Biochemist: The target is a DUF3253 domain-containing protein from Flavobacteriales.

Target sequence: MSEIIRNAHLKFAKDRGFEKTFCPSEVARELFPDIWREKMDEVRNVAQELINENLIEVSQKGEIKNQNISKLIGPIRLRLKKPL

Starting nanobody, numbered sequentially along the chain: EVQLVESGGGLVQPGGSLRLSCAASGFTFSNFFMSWVRQAPGKGLEWVAVIGASGIFTDYVDSVKGRFTISRDNAKKSLYLQMNSLRAEDTAVYYCARVKHVSDHISSLGMDVRGQGTLVTVSS

Structural biologist: All the structures and binding changes here are computed predictions, not measurements.

Biochemist: True or false: compared with the starting binder, F32S in CDR1 changes binding very little.

Structural biologist: False; predicted binding improves. Phenylalanine and serine both only graze target P33, and binder D104 loses its hydrogen bond and packing with target M1, so the contacts don't explain the gain. This variant becomes the working design.

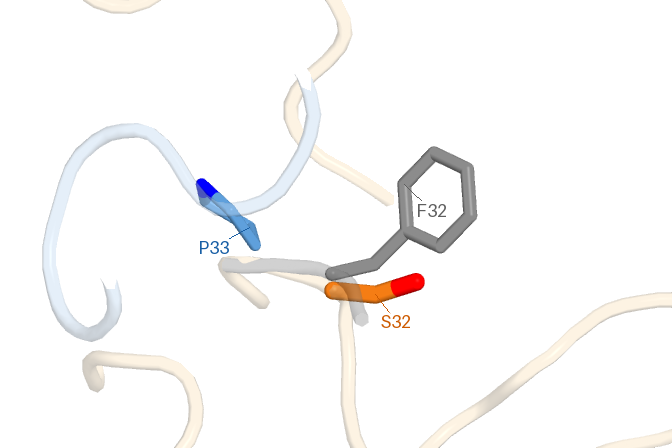
F32S near target P33, with the old side chain gray, the new one orange and the target blue. In every panel, a dashed line is a polar contact in that particular model; only those that persist from model to model count as bonds in the text.

Biochemist: How does I56L in CDR2 compare with the working design?

Structural biologist: It is predicted to underperform, so I56 stays. Leucine keeps the packing against target K11, F12 and D15 and the backbone hydrogen bond to target E30, but binder G55 loses its own bond to E30. The different branching may nudge the loop out of position.

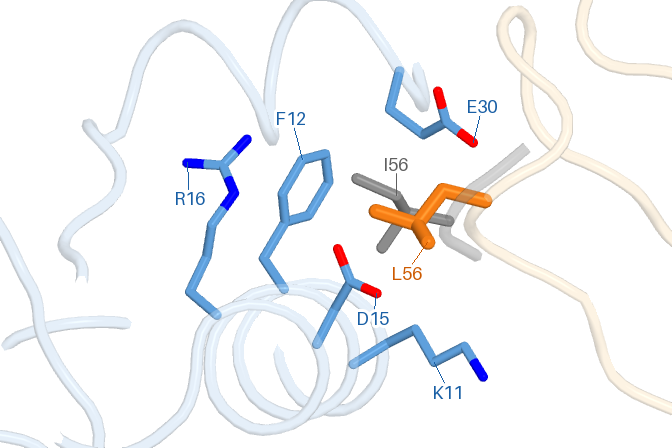
I56L among target K11, F12, D15, R16 and E30.

Biochemist: Claim: the A53K variant and the working design bind about equally. True or false?

Structural biologist: True, as modelled. This CDR2 alanine rests against target E30 and P33. Lysine keeps the backbone-to-backbone hydrogen bond with E30 but leans on target R29 instead, where repulsion between like charges may offset the new packing. The swap isn't carried forward.

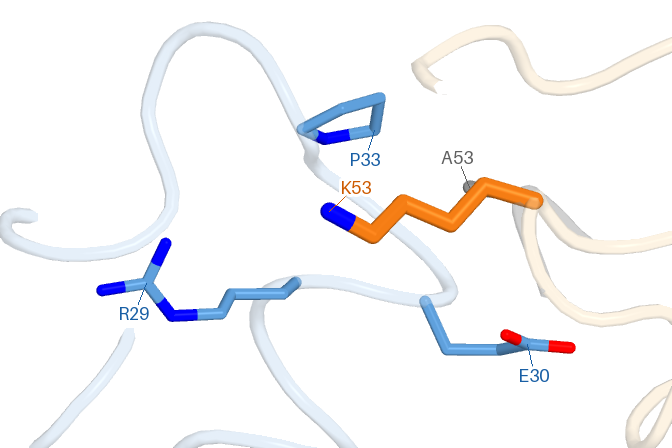
A53K beside target R29, E30 and P33.

Biochemist: Is G52V, next door, a favorable swap?

Structural biologist: No, it is predicted to be strongly unfavorable. Binder G52 just brushes target E30, and with valine no reliable bound arrangement emerges. There may be no room for a branched side chain beneath CDR2. Glycine stays.

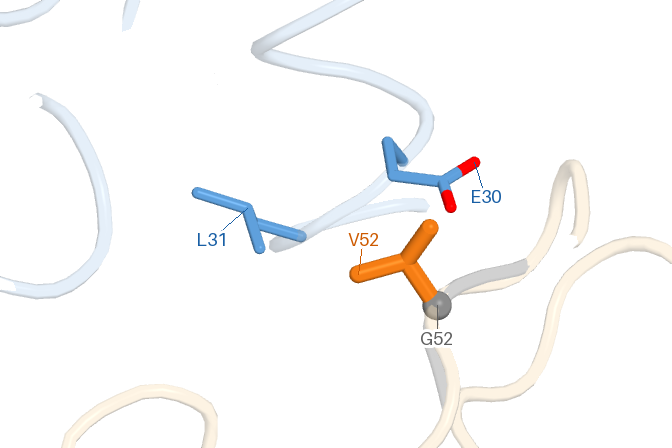
G52V laid onto the earlier design's pose, with target E30 and L31.

Biochemist: True or false: F57R makes little difference relative to the working design.

Structural biologist: False; predicted binding deteriorates sharply. In CDR2, F57 lies against target I4, N7, A8, E30 and L31, all in helices, and its backbone hydrogen-bonds to E30. The arginine variant can't be placed with confidence, plausibly because a flexible, charged side chain suits that partly hydrophobic patch poorly. F57 stays.

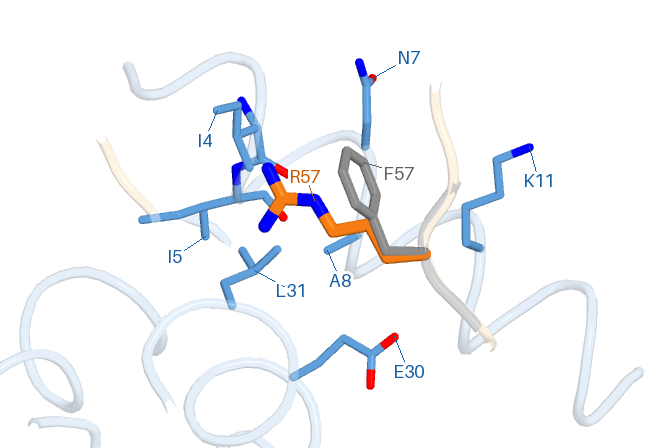
F57R overlaid on the earlier pose, with target residues including I4, N7, A8 and L31.

Biochemist: How does S54L measure up?

Structural biologist: It is expected to fall short of the working design and is dropped. Binder S54, in CDR2, hydrogen-bonds to target E30 through both backbone and side chain, while leucine keeps only the backbone bond. Losing the hydroxyl, a good partner for a carboxylate, is the likely cost.

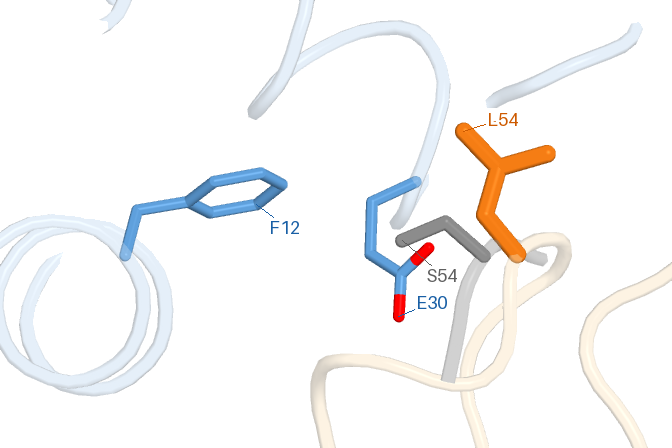
S54L with target F12 and E30.

Biochemist: Suppose I claim that A53Y+S103T binds about as well as the working design.

Structural biologist: False; it is predicted to bind far worse, with no convincing complex. Binder A53 normally sits against target E30 and P33, while S103 in CDR3 skims target I4. Tyrosine might crowd CDR2, but this round can't separate the swaps. Neither is kept.

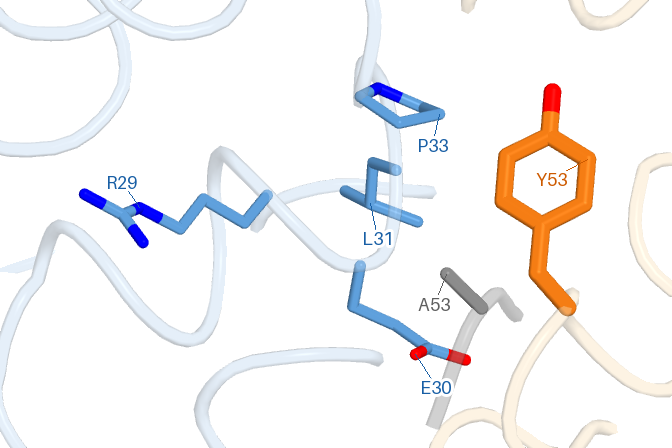
A53Y with target R29, E30, L31 and P33.

Biochemist: Could you say whether F57L helps binding?

Structural biologist: No, it is predicted to hurt badly, so F57 remains. The ring spans target I4, N7, A8, E30 and L31, whereas the leucine variant finds no dependable placement. Hydrophobicity alone seems insufficient; the patch probably needs the broad, flat face of the ring.

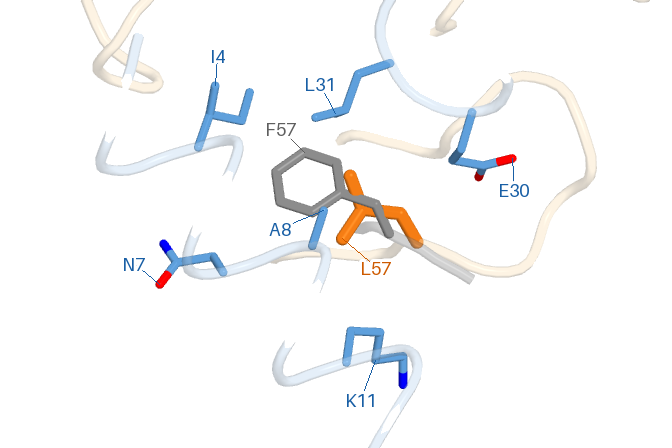
F57L amid target I4, N7, A8, K11, E30 and L31.

Biochemist: True or false: S32G leaves the working design's binding nearly unchanged.

Structural biologist: False; computed binding falls steeply, and serine stays. Binder S32 has only a glancing contact with target P33, which doesn't explain why the variant's docking becomes uncertain. Glycine may make CDR1 too flexible.

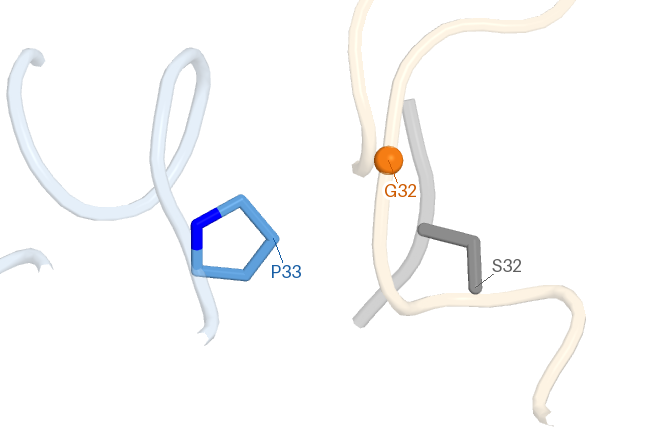
S32G next to target P33.

Biochemist: And how does S32L fare?

Structural biologist: It is predicted to trail the working design by a wide margin and is set aside. Serine's light touch on target P33 gives way to an unresolved binding mode. Since serine outranks glycine, leucine and phenylalanine, size alone isn't the rule; a small polar side chain may support the loop's shape.

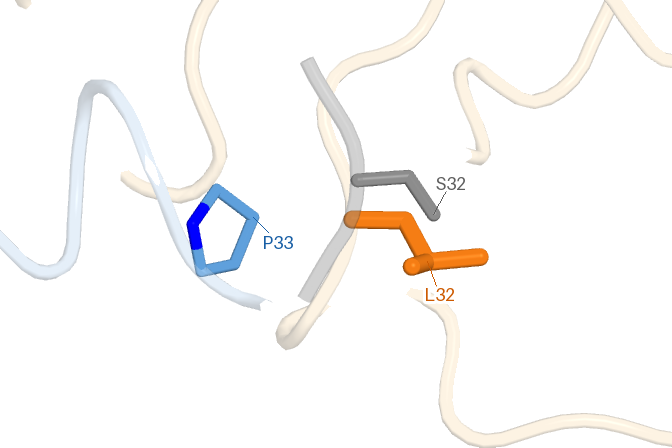
S32L alongside target P33.

Biochemist: Claim: T58R and the working design bind about equally.

Structural biologist: False; the variant is modelled to bind worse, so T58 stays. At this CDR2 position, both threonine and arginine scarcely reach target K11. An added positive charge near lysine could be unwelcome, but the contacts show no clear cause.

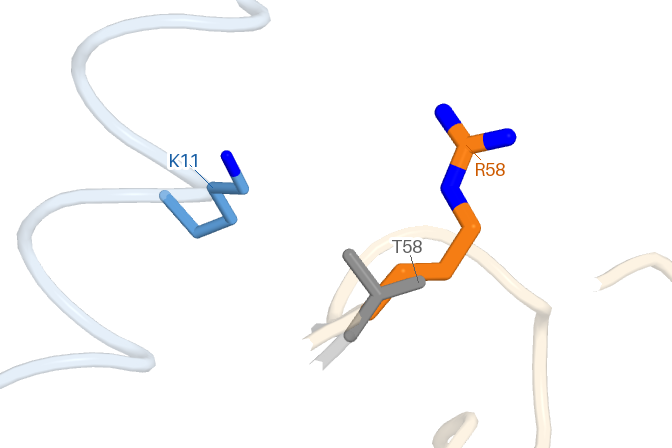
T58R near target K11.

Biochemist: Is A53E+I56S a favorable change?

Structural biologist: No, the prediction is very unfavorable, with no trustworthy complex, and both swaps are dropped. Glutamate would put negative charge where binder A53 meets target E30, and serine would remove much of the surface that binder I56 lays against target K11, F12 and D15. Either or both could be responsible.

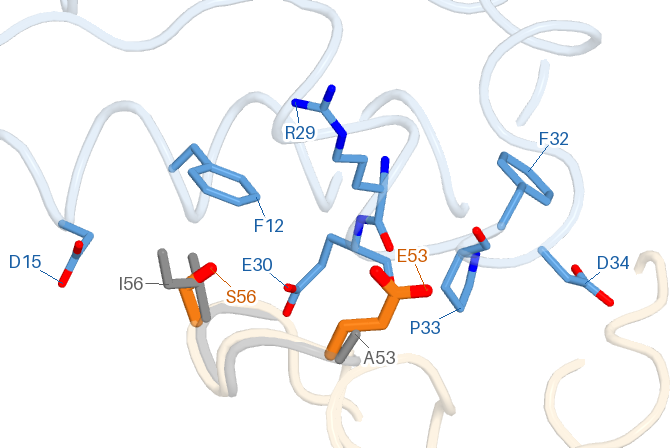
A53E+I56S laid onto the earlier pose, with target residues including F12, D15, E30 and P33.

Biochemist: True or false: N31V+F57N has little effect on binding.

Structural biologist: False; predicted binding is far weaker, and the working design stands. N31 in CDR1 rests on target P33 and binder F57 covers the patch around target I4 and L31, but the variant has no settled position. The other F57 swaps make ring loss the natural suspect, though N31V isn't tested alone.

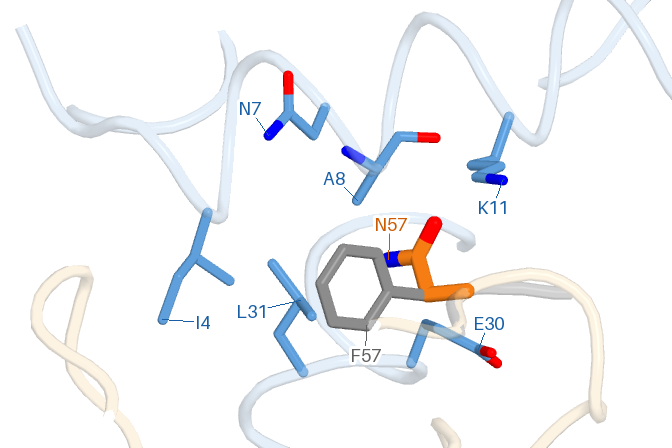
F57N overlaid on the earlier pose, with target I4, N7, A8, K11, E30 and L31.

Biochemist: Evaluate A53R against the working design.

Structural biologist: It is predicted to do far worse, so alanine stays. Alanine's fit against target E30 and P33 is replaced by no credible arrangement. Repulsion from target R29 can't be the whole story, because lysine is tolerated. Perhaps arginine's broad, rigid tip is harder to accommodate.

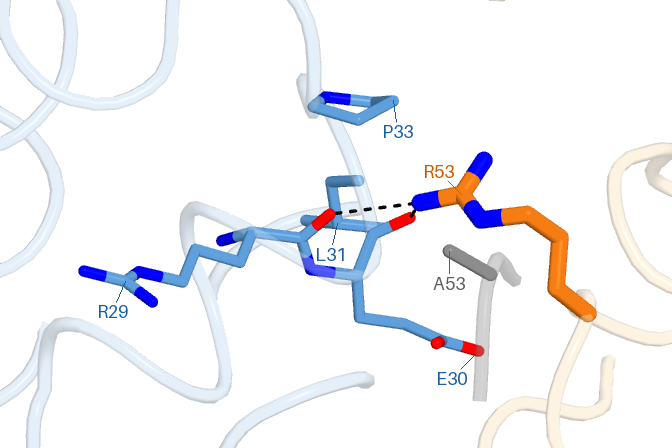
A53R beside target R29, E30, L31 and P33.

Biochemist: Would it be true to say G52Q binds about as well as the working design?

Structural biologist: No, it is expected to bind far worse and isn't kept. Binder G52 sits at the edge of target E30, and glutamine, like valine, leaves the complex ill-defined. With polar and nonpolar replacements both faring badly, I infer a need for glycine's small size or backbone freedom.

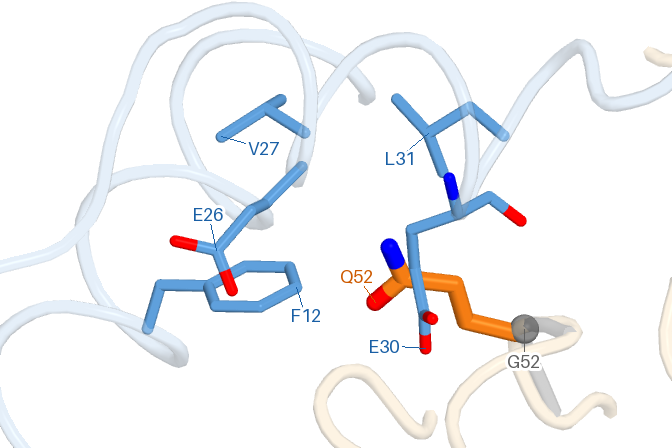
G52Q laid onto the earlier pose, with target F12, E26, V27, E30 and L31.

Biochemist: Does S103G count as favorable?

Structural biologist: Yes, it is predicted to be favorable, and it joins the working design. Serine skims target I4, while glycine lightly meets target S2 as well. That small difference hardly explains the gain, but glycine may let CDR3 settle more comfortably along the target's N-terminus.

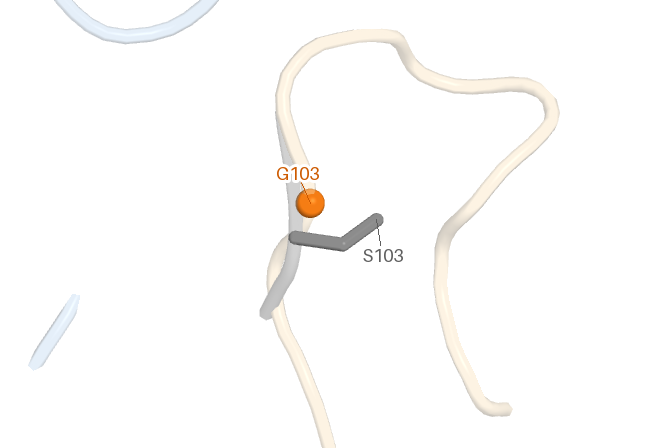
S103G, with no target residue close enough to be drawn.

Biochemist: True or false: G55A+G103E changes binding very little.

Structural biologist: False; modelled binding deteriorates greatly, and neither swap is kept. Binder A55 retains the backbone bond to target E30, and binder E103 trades faint contacts with target S2 and I4 for a salt bridge to target K39. Binder I56, V102 and H105 gain packing against target E30, L31 and I4, respectively.

However, H105 leaves target E3, and binder D104 loses its backbone bond with target I4, although it also escapes the like charge of target E42. Replacing either glycine may strain a loop more than the new contacts can repay.

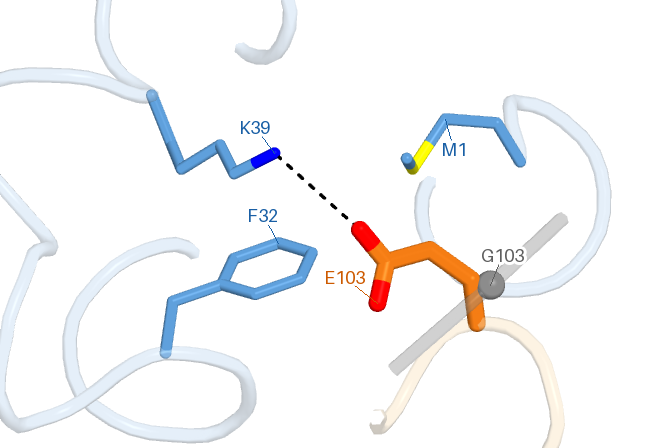
G103E with target M1, F32 and K39.

Biochemist: How does F33V+D104S compare with the working design?

Structural biologist: It is predicted to outperform it, and both swaps are kept. In CDR1, valine preserves phenylalanine's contact with target L31 and adds target P33. In CDR3, serine keeps the packing against target S2 and the backbone pairing with target E3 and I4, while removing a negative charge near target E42.

Binder I56, H105 and I106 lose their packing against target K11, E3 and I4, respectively. A better CDR1 fit, less repulsion or both may outweigh that, but neither swap can take the credit alone.

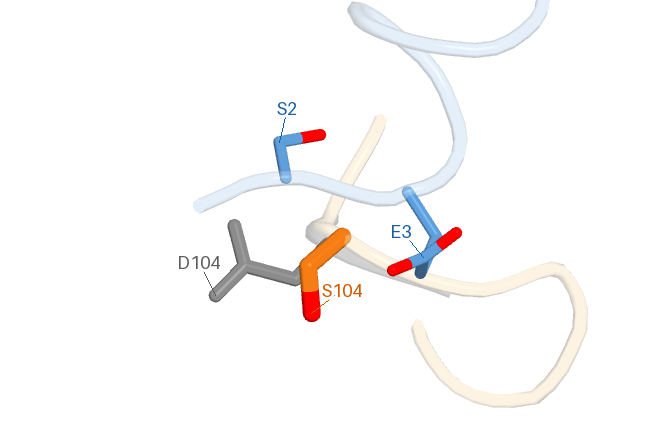
D104S beside target S2 and E3.

Biochemist: Which design ranks best overall?

Structural biologist: The one carrying F32S+F33V+S103G+D104S. It is predicted to bind far better than the start, with a confidently modelled interface.

Its sequence: EVQLVESGGGLVQPGGSLRLSCAASGFTFSNSVMSWVRQAPGKGLEWVAVIGASGIFTDYVDSVKGRFTISRDNAKKSLYLQMNSLRAEDTAVYYCARVKHVGSHISSLGMDVRGQGTLVTVSS

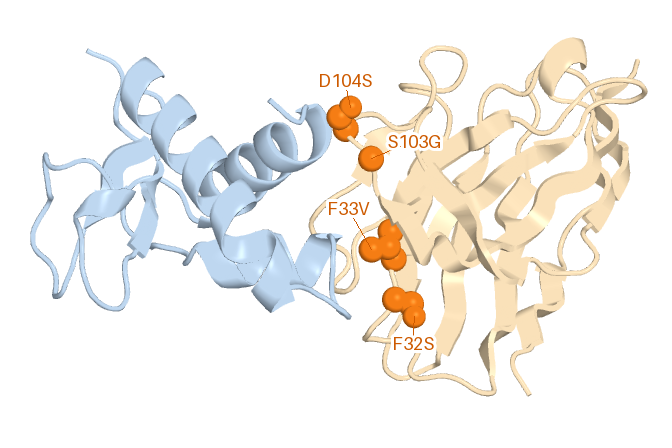
The whole final complex, with the target pale blue, the binder pale orange and the side chains that differ from the start as orange spheres.

Biochemist: So what does this target want from a binder?

Structural biologist: The predictions favor a CDR2 that cradles target E30 with backbone hydrogen bonds from binder positions 53 to 56 and F57, plus the S54 hydroxyl. They favor glycine at 52, alanine at 53 with lysine tolerated, isoleucine at 56 against target F12, and phenylalanine at 57 across the helical patch around target I4, A8 and L31. Threonine is preferred to arginine at binder 58, and glycine is the cautious choice at 55, though it is only replaced as part of a pair.

Around that core, they favor serine at binder 32, with N31 and V33 against target P33. In CDR3, the best design sets V102 against target I4 and F32, has glycine at 103, and pairs the backbone of an uncharged S104 with target E3 and I4. The support for V33 and S104 is joint.

The predictions argue against adding a side chain at binder 52, putting arginine at 53, losing the hydroxyl at 54 or the ring at 57, and using glycine or leucine at 32. They also caution against counting on a new salt bridge when backbone pairing is lost alongside it.